User: The target is a SET domain-containing protein from Novosphingobium, or possibly one domain of it.

Its sequence: MEIRVAGDARIDVLRNDDGYSRALVAVAIGKDEVLAQFGARETLATPNYLTVQTGPETHILLAPEHLQYINHSCEPNVFFDTTRMEIIALRDIAAGEECTFFYPSTEWTMDRAFDCLCGSSACLGRIAGADMLDADALERYAFNQHILDRLAERLAEAA

The starting 65-residue minibinder: EETIEEYLERQKEYLLEILQEVLERRSRSGSSSSSRRQRRKQLRFAADEDEDDFLAFLLDALLRR

This is the structural model for those sequences.
């Protein structure tokens, strides 16, 4: 039994009896289209379980706040673009589908790693920051520029 | 307006440029001119193969944990 507890015209946040929340796409959206624009209601130097990393030492609490309910998937359907501060559809998404992104696409080191239950056949199992990904994972996903730059620094140090 | 596919292609090109720079620095710092010539030949040979397999191979080799 799920109840809508937050959202906007394009996103419904539902909560079940156990207190688990998930964000659904309320209106169908096409590949490459902007699902939402986001900003920082607060900027922190260190991450917590609610923050999204937007730069090398920059972590934000999302505005609007309901965007924090977008869960992780190893087969995501949206991308948080932290340069443009937009959420972009990776494919066509039907109304009623859950909106999910790949958390390591923004997080170099995650505050709280977890065991993923997304159910994908390509699931990585344990989800931590991009710093823990192998080469196959680094080729599979879109990453934000600050993650690519940090990877480039690591590669340059290996020289 | 950049599509997701265009974004992913740009990401791949960026990483390949970084990997090539890393390999060139290794060639300059630890080699004579003949050794540098041989390393540059290896870079050109590797780049003629499947670009995705080459990227994965170099990332794996350089990111060893």

Where does the binder sit?

Reply: Mainly against the target's C-terminal helix, including Leu148, Leu151 and Leu155, and the preceding loop around Phe143. The binder's first helix runs along this surface, with its third helix alongside. All structures and outcomes here are computed predictions, not measurements.

User: Is Leu8→Phe with Gln11→Glu and Asp52→Ser harmful or helpful to the binder?

Reply: Very harmful, by prediction. Leu8 rests on target Ala142, Gln11 hydrogen-bonds to the target backbone at Tyr141 and Phe143, and Asp52 is peripheral. The mutant has no reliable pose, perhaps partly because glutamate lacks glutamine's hydrogen-bond donor.

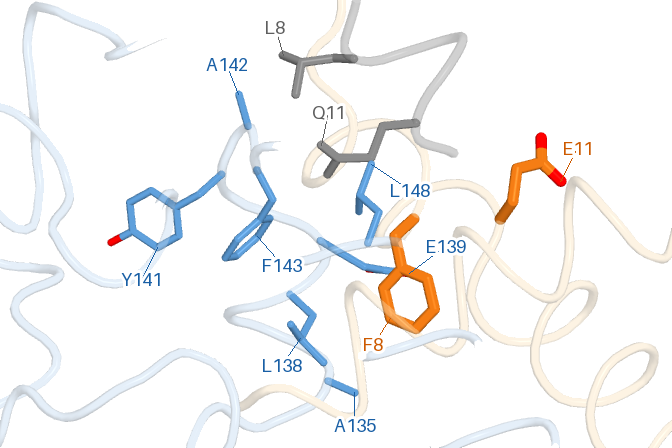
Gln11→Glu and Leu8→Phe are overlaid on the earlier pose near target Tyr141, Ala142 and Phe143, with old side chains gray, new ones orange and target residues blue. Here and below, any dashes link polar atoms that lie close in one sampled model; only those that persist from model to model count as bonds in the text.

User: How does binding shift with Glu5→Val, Tyr7→Asp, Leu62→Gln and Leu63→Tyr?

Reply: Predicted binding shifts sharply downward, with no dependable placement. Valine cannot keep Glu5's salt bridge to target Lys31, and aspartate lacks the ring Tyr7 lays against target Phe79 and Phe143. Both replaced leucines touch target Leu155, so blame may be shared.

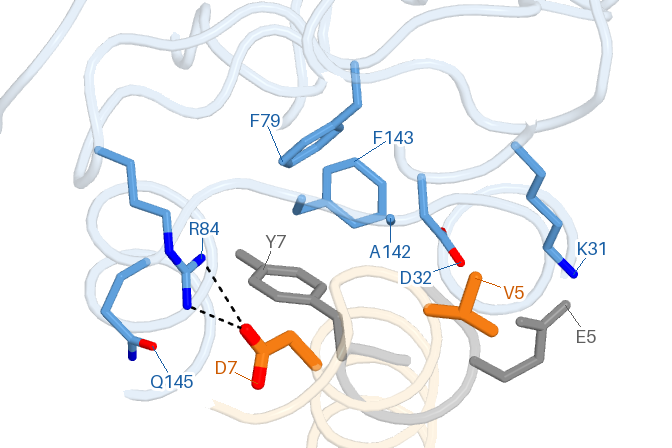
Tyr7→Asp and Glu5→Val appear with target Lys31, Phe79 and Phe143.

User: What do Tyr14→Lys, Val22→Tyr, Arg25→Phe and Ala56→Lys do to affinity?

Reply: They greatly reduce predicted affinity, leaving the pose uncertain. Tyr14 covers target Leu148 and Ala152, while Val22 meets target Leu155 and Ala159. Charge at the first nonpolar patch and bulk at the second may both fit poorly.

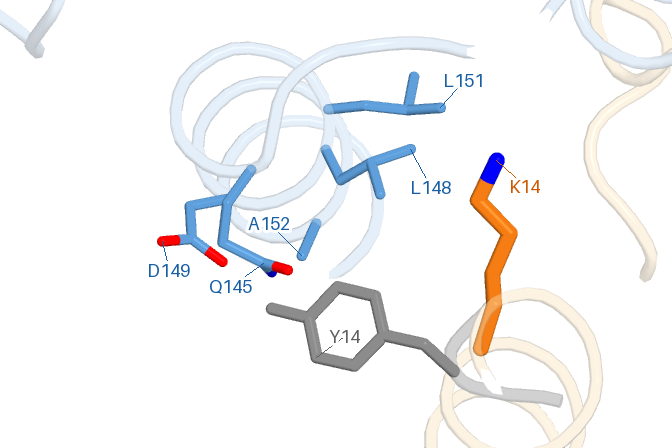
Tyr14→Lys is overlaid on the earlier pose near target Leu148, Asp149 and Ala152.

User: Would Ile4→Val, Gln11→Val and Arg65→Leu be worth keeping?

Reply: No, modelled binding declines steeply, and no convincing pose emerges. Ile4 contacts target Ile88 and Leu90, while Arg65 only grazes the target. Valine at binder position 11 cannot make glutamine's side-chain hydrogen bonds, a plausible contributor.

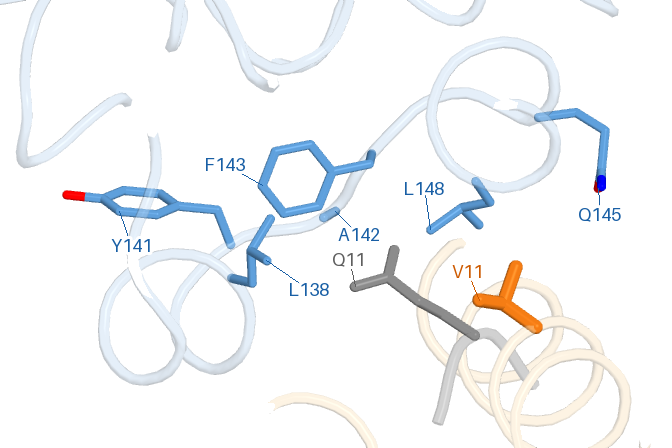
Gln11→Val is shown with target Tyr141, Phe143 and Leu148.

User: What do Ile4→Val, Asp52→Tyr, Leu63→Met and Arg65→Met do to the strength of the complex?

Reply: They are predicted to weaken it. The smaller Val4 keeps target Asp32 and Leu90 but loses Ile88. Met63 gives up leucine's packing against target Leu151, Arg154 and Leu155, and neither Tyr52 nor Met65 holds a contact. The binder shifts, losing contacts at the target's tip.

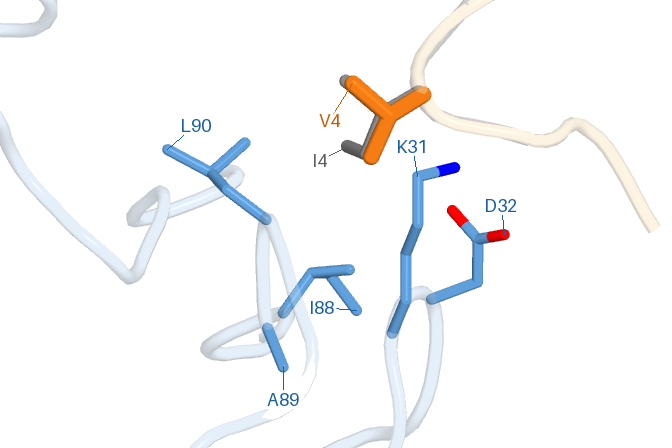
Ile4→Val appears with target Asp32, Ile88 and Leu90.

User: Is the binder worse than the running best after Tyr14→Phe, Arg25→Lys and Arg65→Gln?

Reply: No, it is expected to bind about the same. Phe14 still covers target Leu148 and Ala152 without the hydrogen bond to Asp149, suggesting the ring matters more than the hydroxyl. The other substitutions are peripheral. The starting design remains the running best.

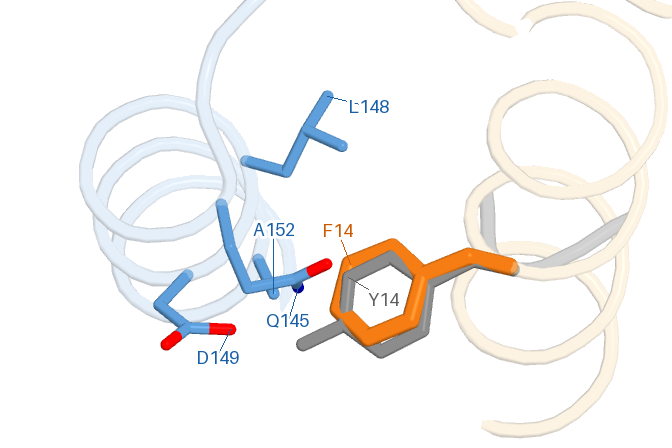
Tyr14→Phe is shown with target Leu148, Asp149 and Ala152.

User: Is Gln11→Asn with Val22→Ala and Arg25→Tyr harmful or helpful?

Reply: Very harmful in the prediction, with no trustworthy pose. Asparagine keeps the amide but may be too short to reach the target backbone, and alanine offers target Leu155 less surface than valine does.

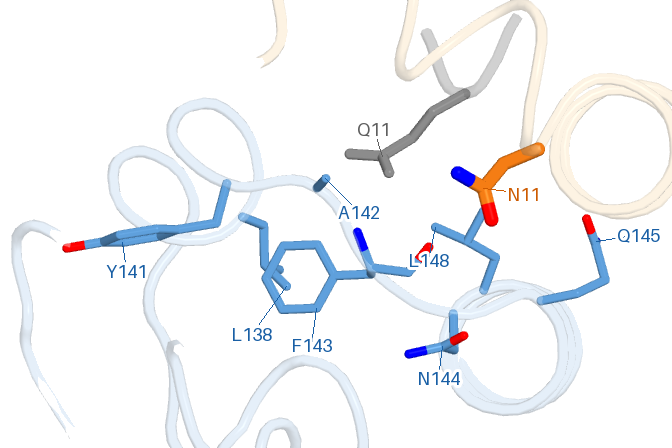
Gln11→Asn is overlaid on the earlier pose near target Tyr141 and Phe143.

User: How does binding shift, if at all, with Gln11→Ile, Leu15→Tyr, Arg25→Glu and Leu59→Gln?

Reply: Computed binding shifts far downward, and the mutant cannot be placed reliably. Besides removing Gln11's amide, it enlarges the residue facing target Leu151 and puts a polar group where Leu59 meets target Ala135 and Leu155. Any of these could contribute.

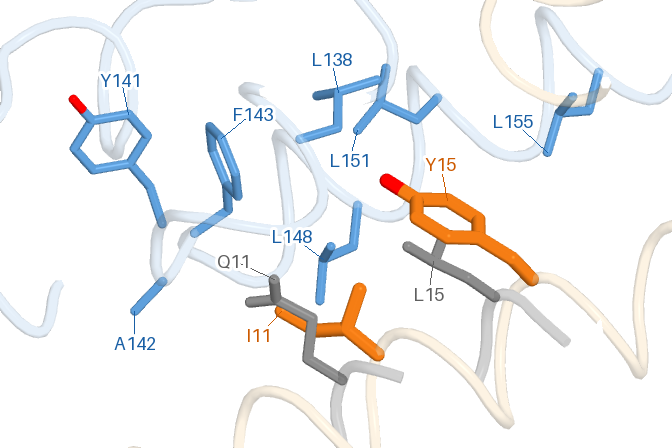
Gln11→Ile and Leu15→Tyr appear with target Phe143, Leu148 and Leu151.

User: What do Ile4→Arg, Tyr7→Ile, Tyr14→Thr and Ala56→Tyr do to affinity?

Reply: They reduce expected affinity severely, with no clear pose. The first helix loses the rings that cover target Phe79 and Leu148, and gains a charge where Ile4 meets target Ile88 and Leu90. Hydrophobic packing probably suffers.

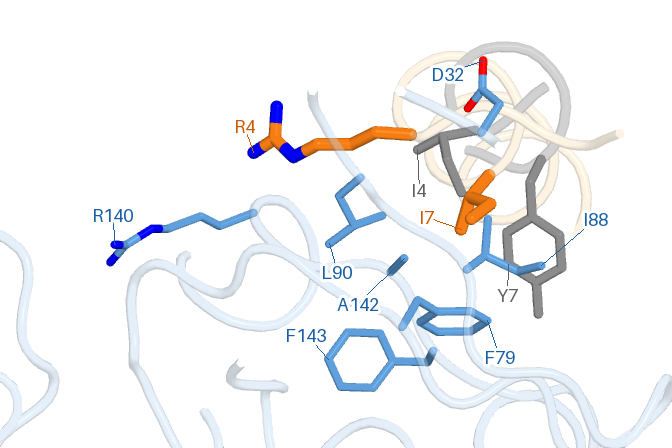
Tyr7→Ile and Ile4→Arg are shown with target Phe79, Ile88, Leu90 and Phe143.

User: Would Gln11→Ala, Ile18→Arg and Ala56→Gln be worth adopting?

Reply: No, predicted binding declines heavily, and the placement is unresolved. Alanine cannot replace Gln11's hydrogen bonds, and arginine likely suits target Ala152 and Leu155 less than the nonpolar Ile18 does.

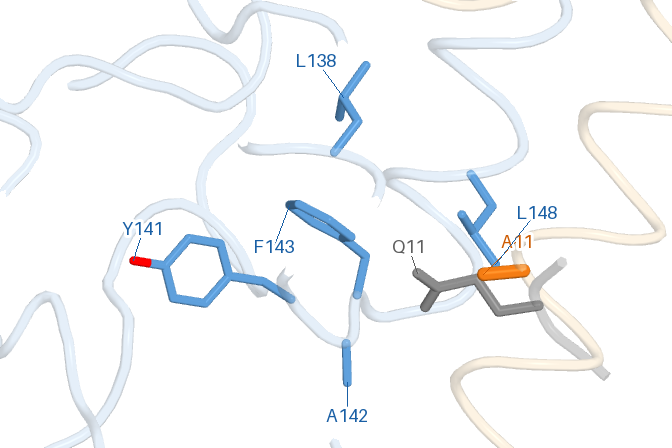
Gln11→Ala appears with target Tyr141, Ala142 and Phe143.

User: What do Asp52→Gly, Ala56→Leu and Arg65→Gln do to the strength of the complex?

Reply: They strengthen the modelled complex, so this mutant becomes the running best. Asp52's light touch and Ala56's backbone hydrogen bond to target Glu139 disappear, while Gln65 just brushes that residue. Removing an acid near it might ease repulsion, but the contacts don't clearly explain the gain.

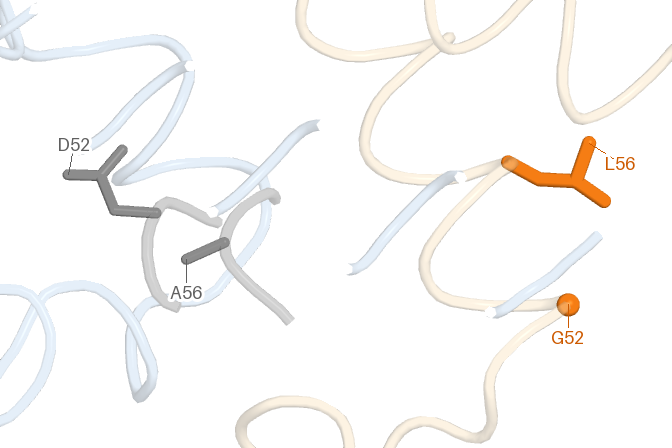
Ala56→Leu and Asp52→Gly are shown with the old binder overlaid on the new pose and no target residue close enough to draw.

User: Is the binder worse than the running best after Glu1→Gln, Thr3→Ser, Tyr14→Phe and Ser29→Arg?

Reply: No, it is predicted to bind better, and all four substitutions carry forward. Gln1 gives up a salt bridge to target Arg84 but removes a like charge near target Glu86. Ser3 eases off target Asp32, Phe14 keeps the ring's packing, and Arg29 grazes target Ala159. Binder Leu55 also gains contact with target Ala158. No single substitution can be credited.

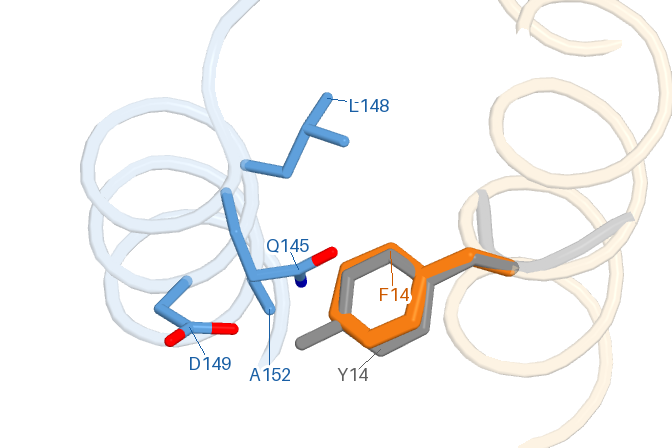
Tyr14→Phe appears with target Gln145, Leu148, Asp149 and Ala152.

User: Is Leu8→Met with Glu49→Met and Asp60→Lys harmful or helpful?

Reply: Harmful, by prediction. Met8 adds contact with target Tyr141, Lys60 forms a salt bridge with target Asp136, and Met49 stays unengaged. However, the binder moves and its Phe54 leaves target Leu138, among other losses that may outweigh the gains.

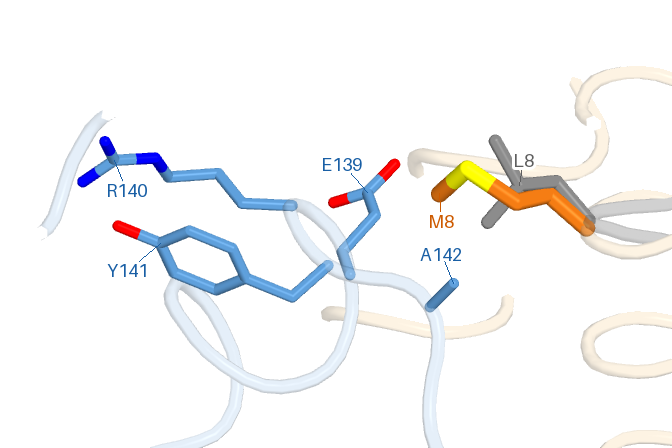
Leu8→Met is shown with target Tyr141 and Ala142.

User: How does binding shift with Glu13→Arg, Arg26→Leu, Arg29→Gln and Glu51→Ile?

Reply: Predicted binding shifts downward. Leu26 still touches target Ala159 but loses arginine's hydrogen bond to the target backbone at Ala158, which may steady this end. The other substituted positions show no contact changes, though packing on target Leu151 and Leu155 thins elsewhere.

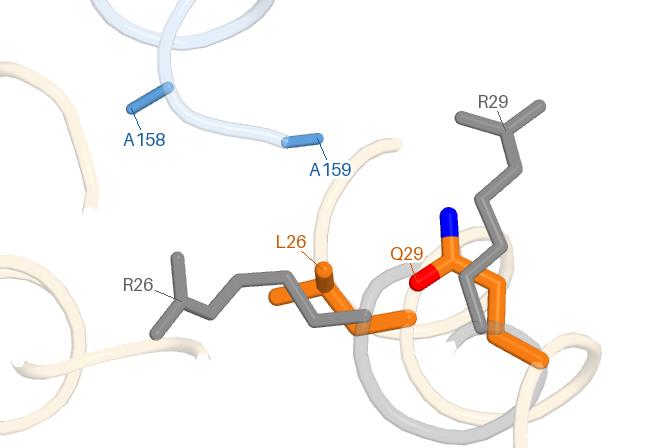
Arg26→Leu and Arg29→Gln appear with target Ala158 and Ala159.

User: What do Tyr7→Leu, Leu19→Phe, Val22→Glu and Glu51→Arg do to affinity?

Reply: They reduce computed affinity greatly. Leu7 keeps target Phe79 and Ala142 but loses both packing and hydrogen bonding with Phe143. In the altered pose, Phe19 and Glu22 only skim target Leu155, perhaps through poor shape and unwelcome charge, and Arg51 leaves target Ala158.

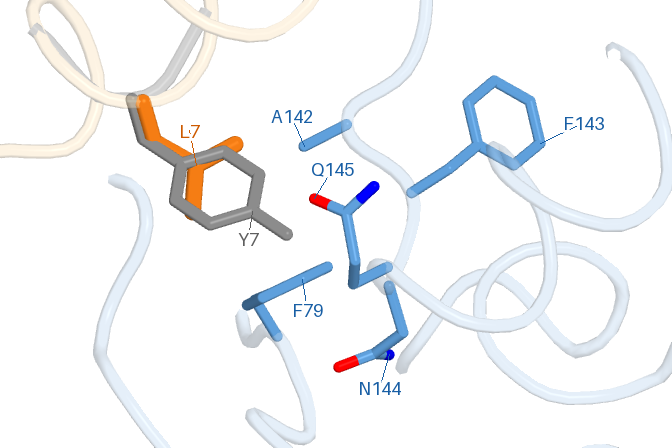
Tyr7→Leu is shown with target Phe79, Ala142 and Phe143.

User: Would Ile18→Ala, Arg36→Lys and Leu63→Ala be worth keeping?

Reply: No, expected binding declines. Ala18 reaches target Ala152 but no longer Leu155, and the binder shifts. Neither Arg36 nor Leu63 holds a contact in the running best, so shortening Ile18 is a plausible cause, though not isolated.

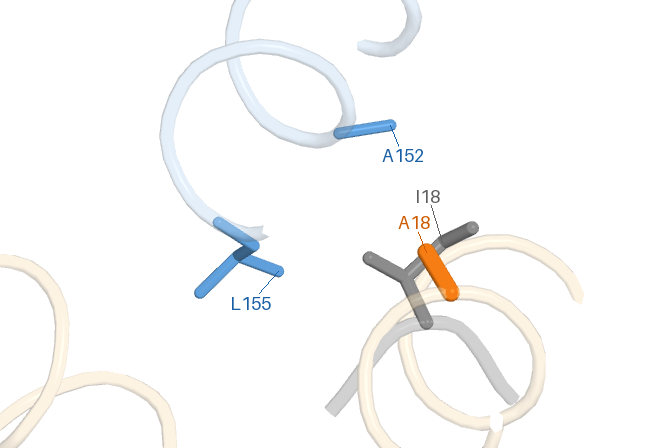
Ile18→Ala appears with target Ala152 and Leu155.

User: What do Val22→Asn, Ala46→Gly, Phe57→Leu and Leu58→Tyr do to the strength of the complex?

Reply: They are predicted to weaken it greatly. Asn22 trades nonpolar packing for a hydrogen bond to the backbone of target Leu155, Tyr58 loses target Ala135 and Leu155, and Gly46 and Leu57 lose faint contacts. The pose moves, and binder Leu15 and Leu19 lose their packing too.

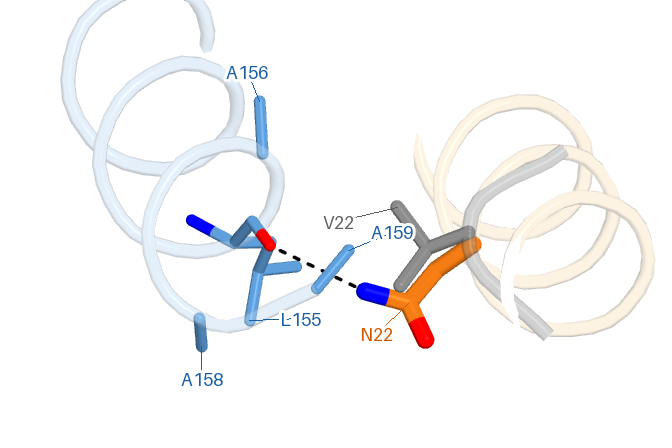
Val22→Asn is shown with target Leu155 and Ala159.

User: Is the binder worse than the running best after Arg26→Lys, Glu51→Ala and Phe54→Tyr?

Reply: Yes, it is predicted to bind worse. Lys26 keeps the charge but not the hydrogen bond to target Ala158, which Ala51 also stops touching. The pose shifts and Tyr54 loses target Leu138 and Leu155, possibly because its hydroxyl suits that nonpolar patch poorly.

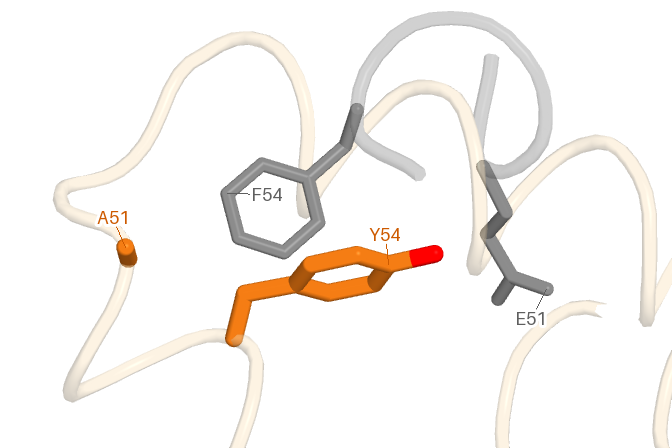
Phe54→Tyr and Glu51→Ala are shown with the old binder overlaid on the new pose and no target residue near enough to draw.

User: Which design is best overall?

Reply: By prediction, the one combining Asp52→Gly, Ala56→Leu and Arg65→Gln with Glu1→Gln, Thr3→Ser, Tyr14→Phe and Ser29→Arg.

Its sequence: QESIEEYLERQKEFLLEILQEVLERRSRRGSSSSSRRQRRKQLRFAADEDEGDFLLFLLDALLRQ

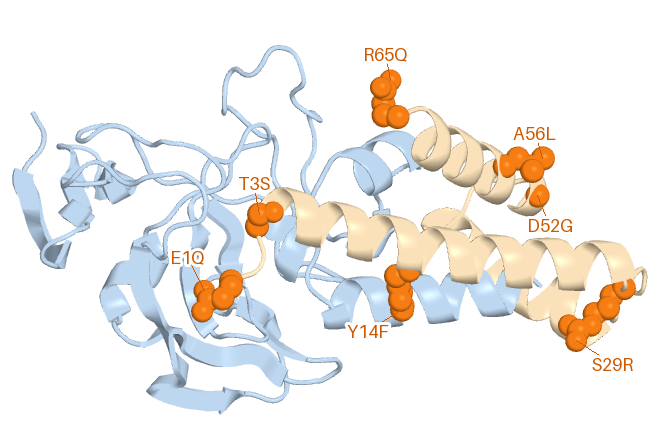
The final complex shows the target in pale blue, the binder in pale orange and side chains that differ from the start as orange spheres.

User: What does this target want from a binder?

Reply: Since the substitutions come in groups, individual preferences are inferred. The predictions favor Tyr7 and Gln11 on the binder, both packing against and hydrogen-bonding to the target loop around Phe143. Along the target's C-terminal helix, they favor an aromatic ring at binder position 14 and aliphatic side chains at 15, 18, 19 and 22. Binder Ile4 covers target Leu90 at one end, and binder Arg26 bonds to the target backbone at the other. In the final pose, the binder's third helix adds nonpolar Phe54 and Leu58 against target Leu155.

The predictions disfavor mutants that replace Tyr7, Gln11 or Arg26, shrink the nonpolar side chains, or put charge, polarity or extra bulk around target Leu155, even when a new hydrogen bond forms.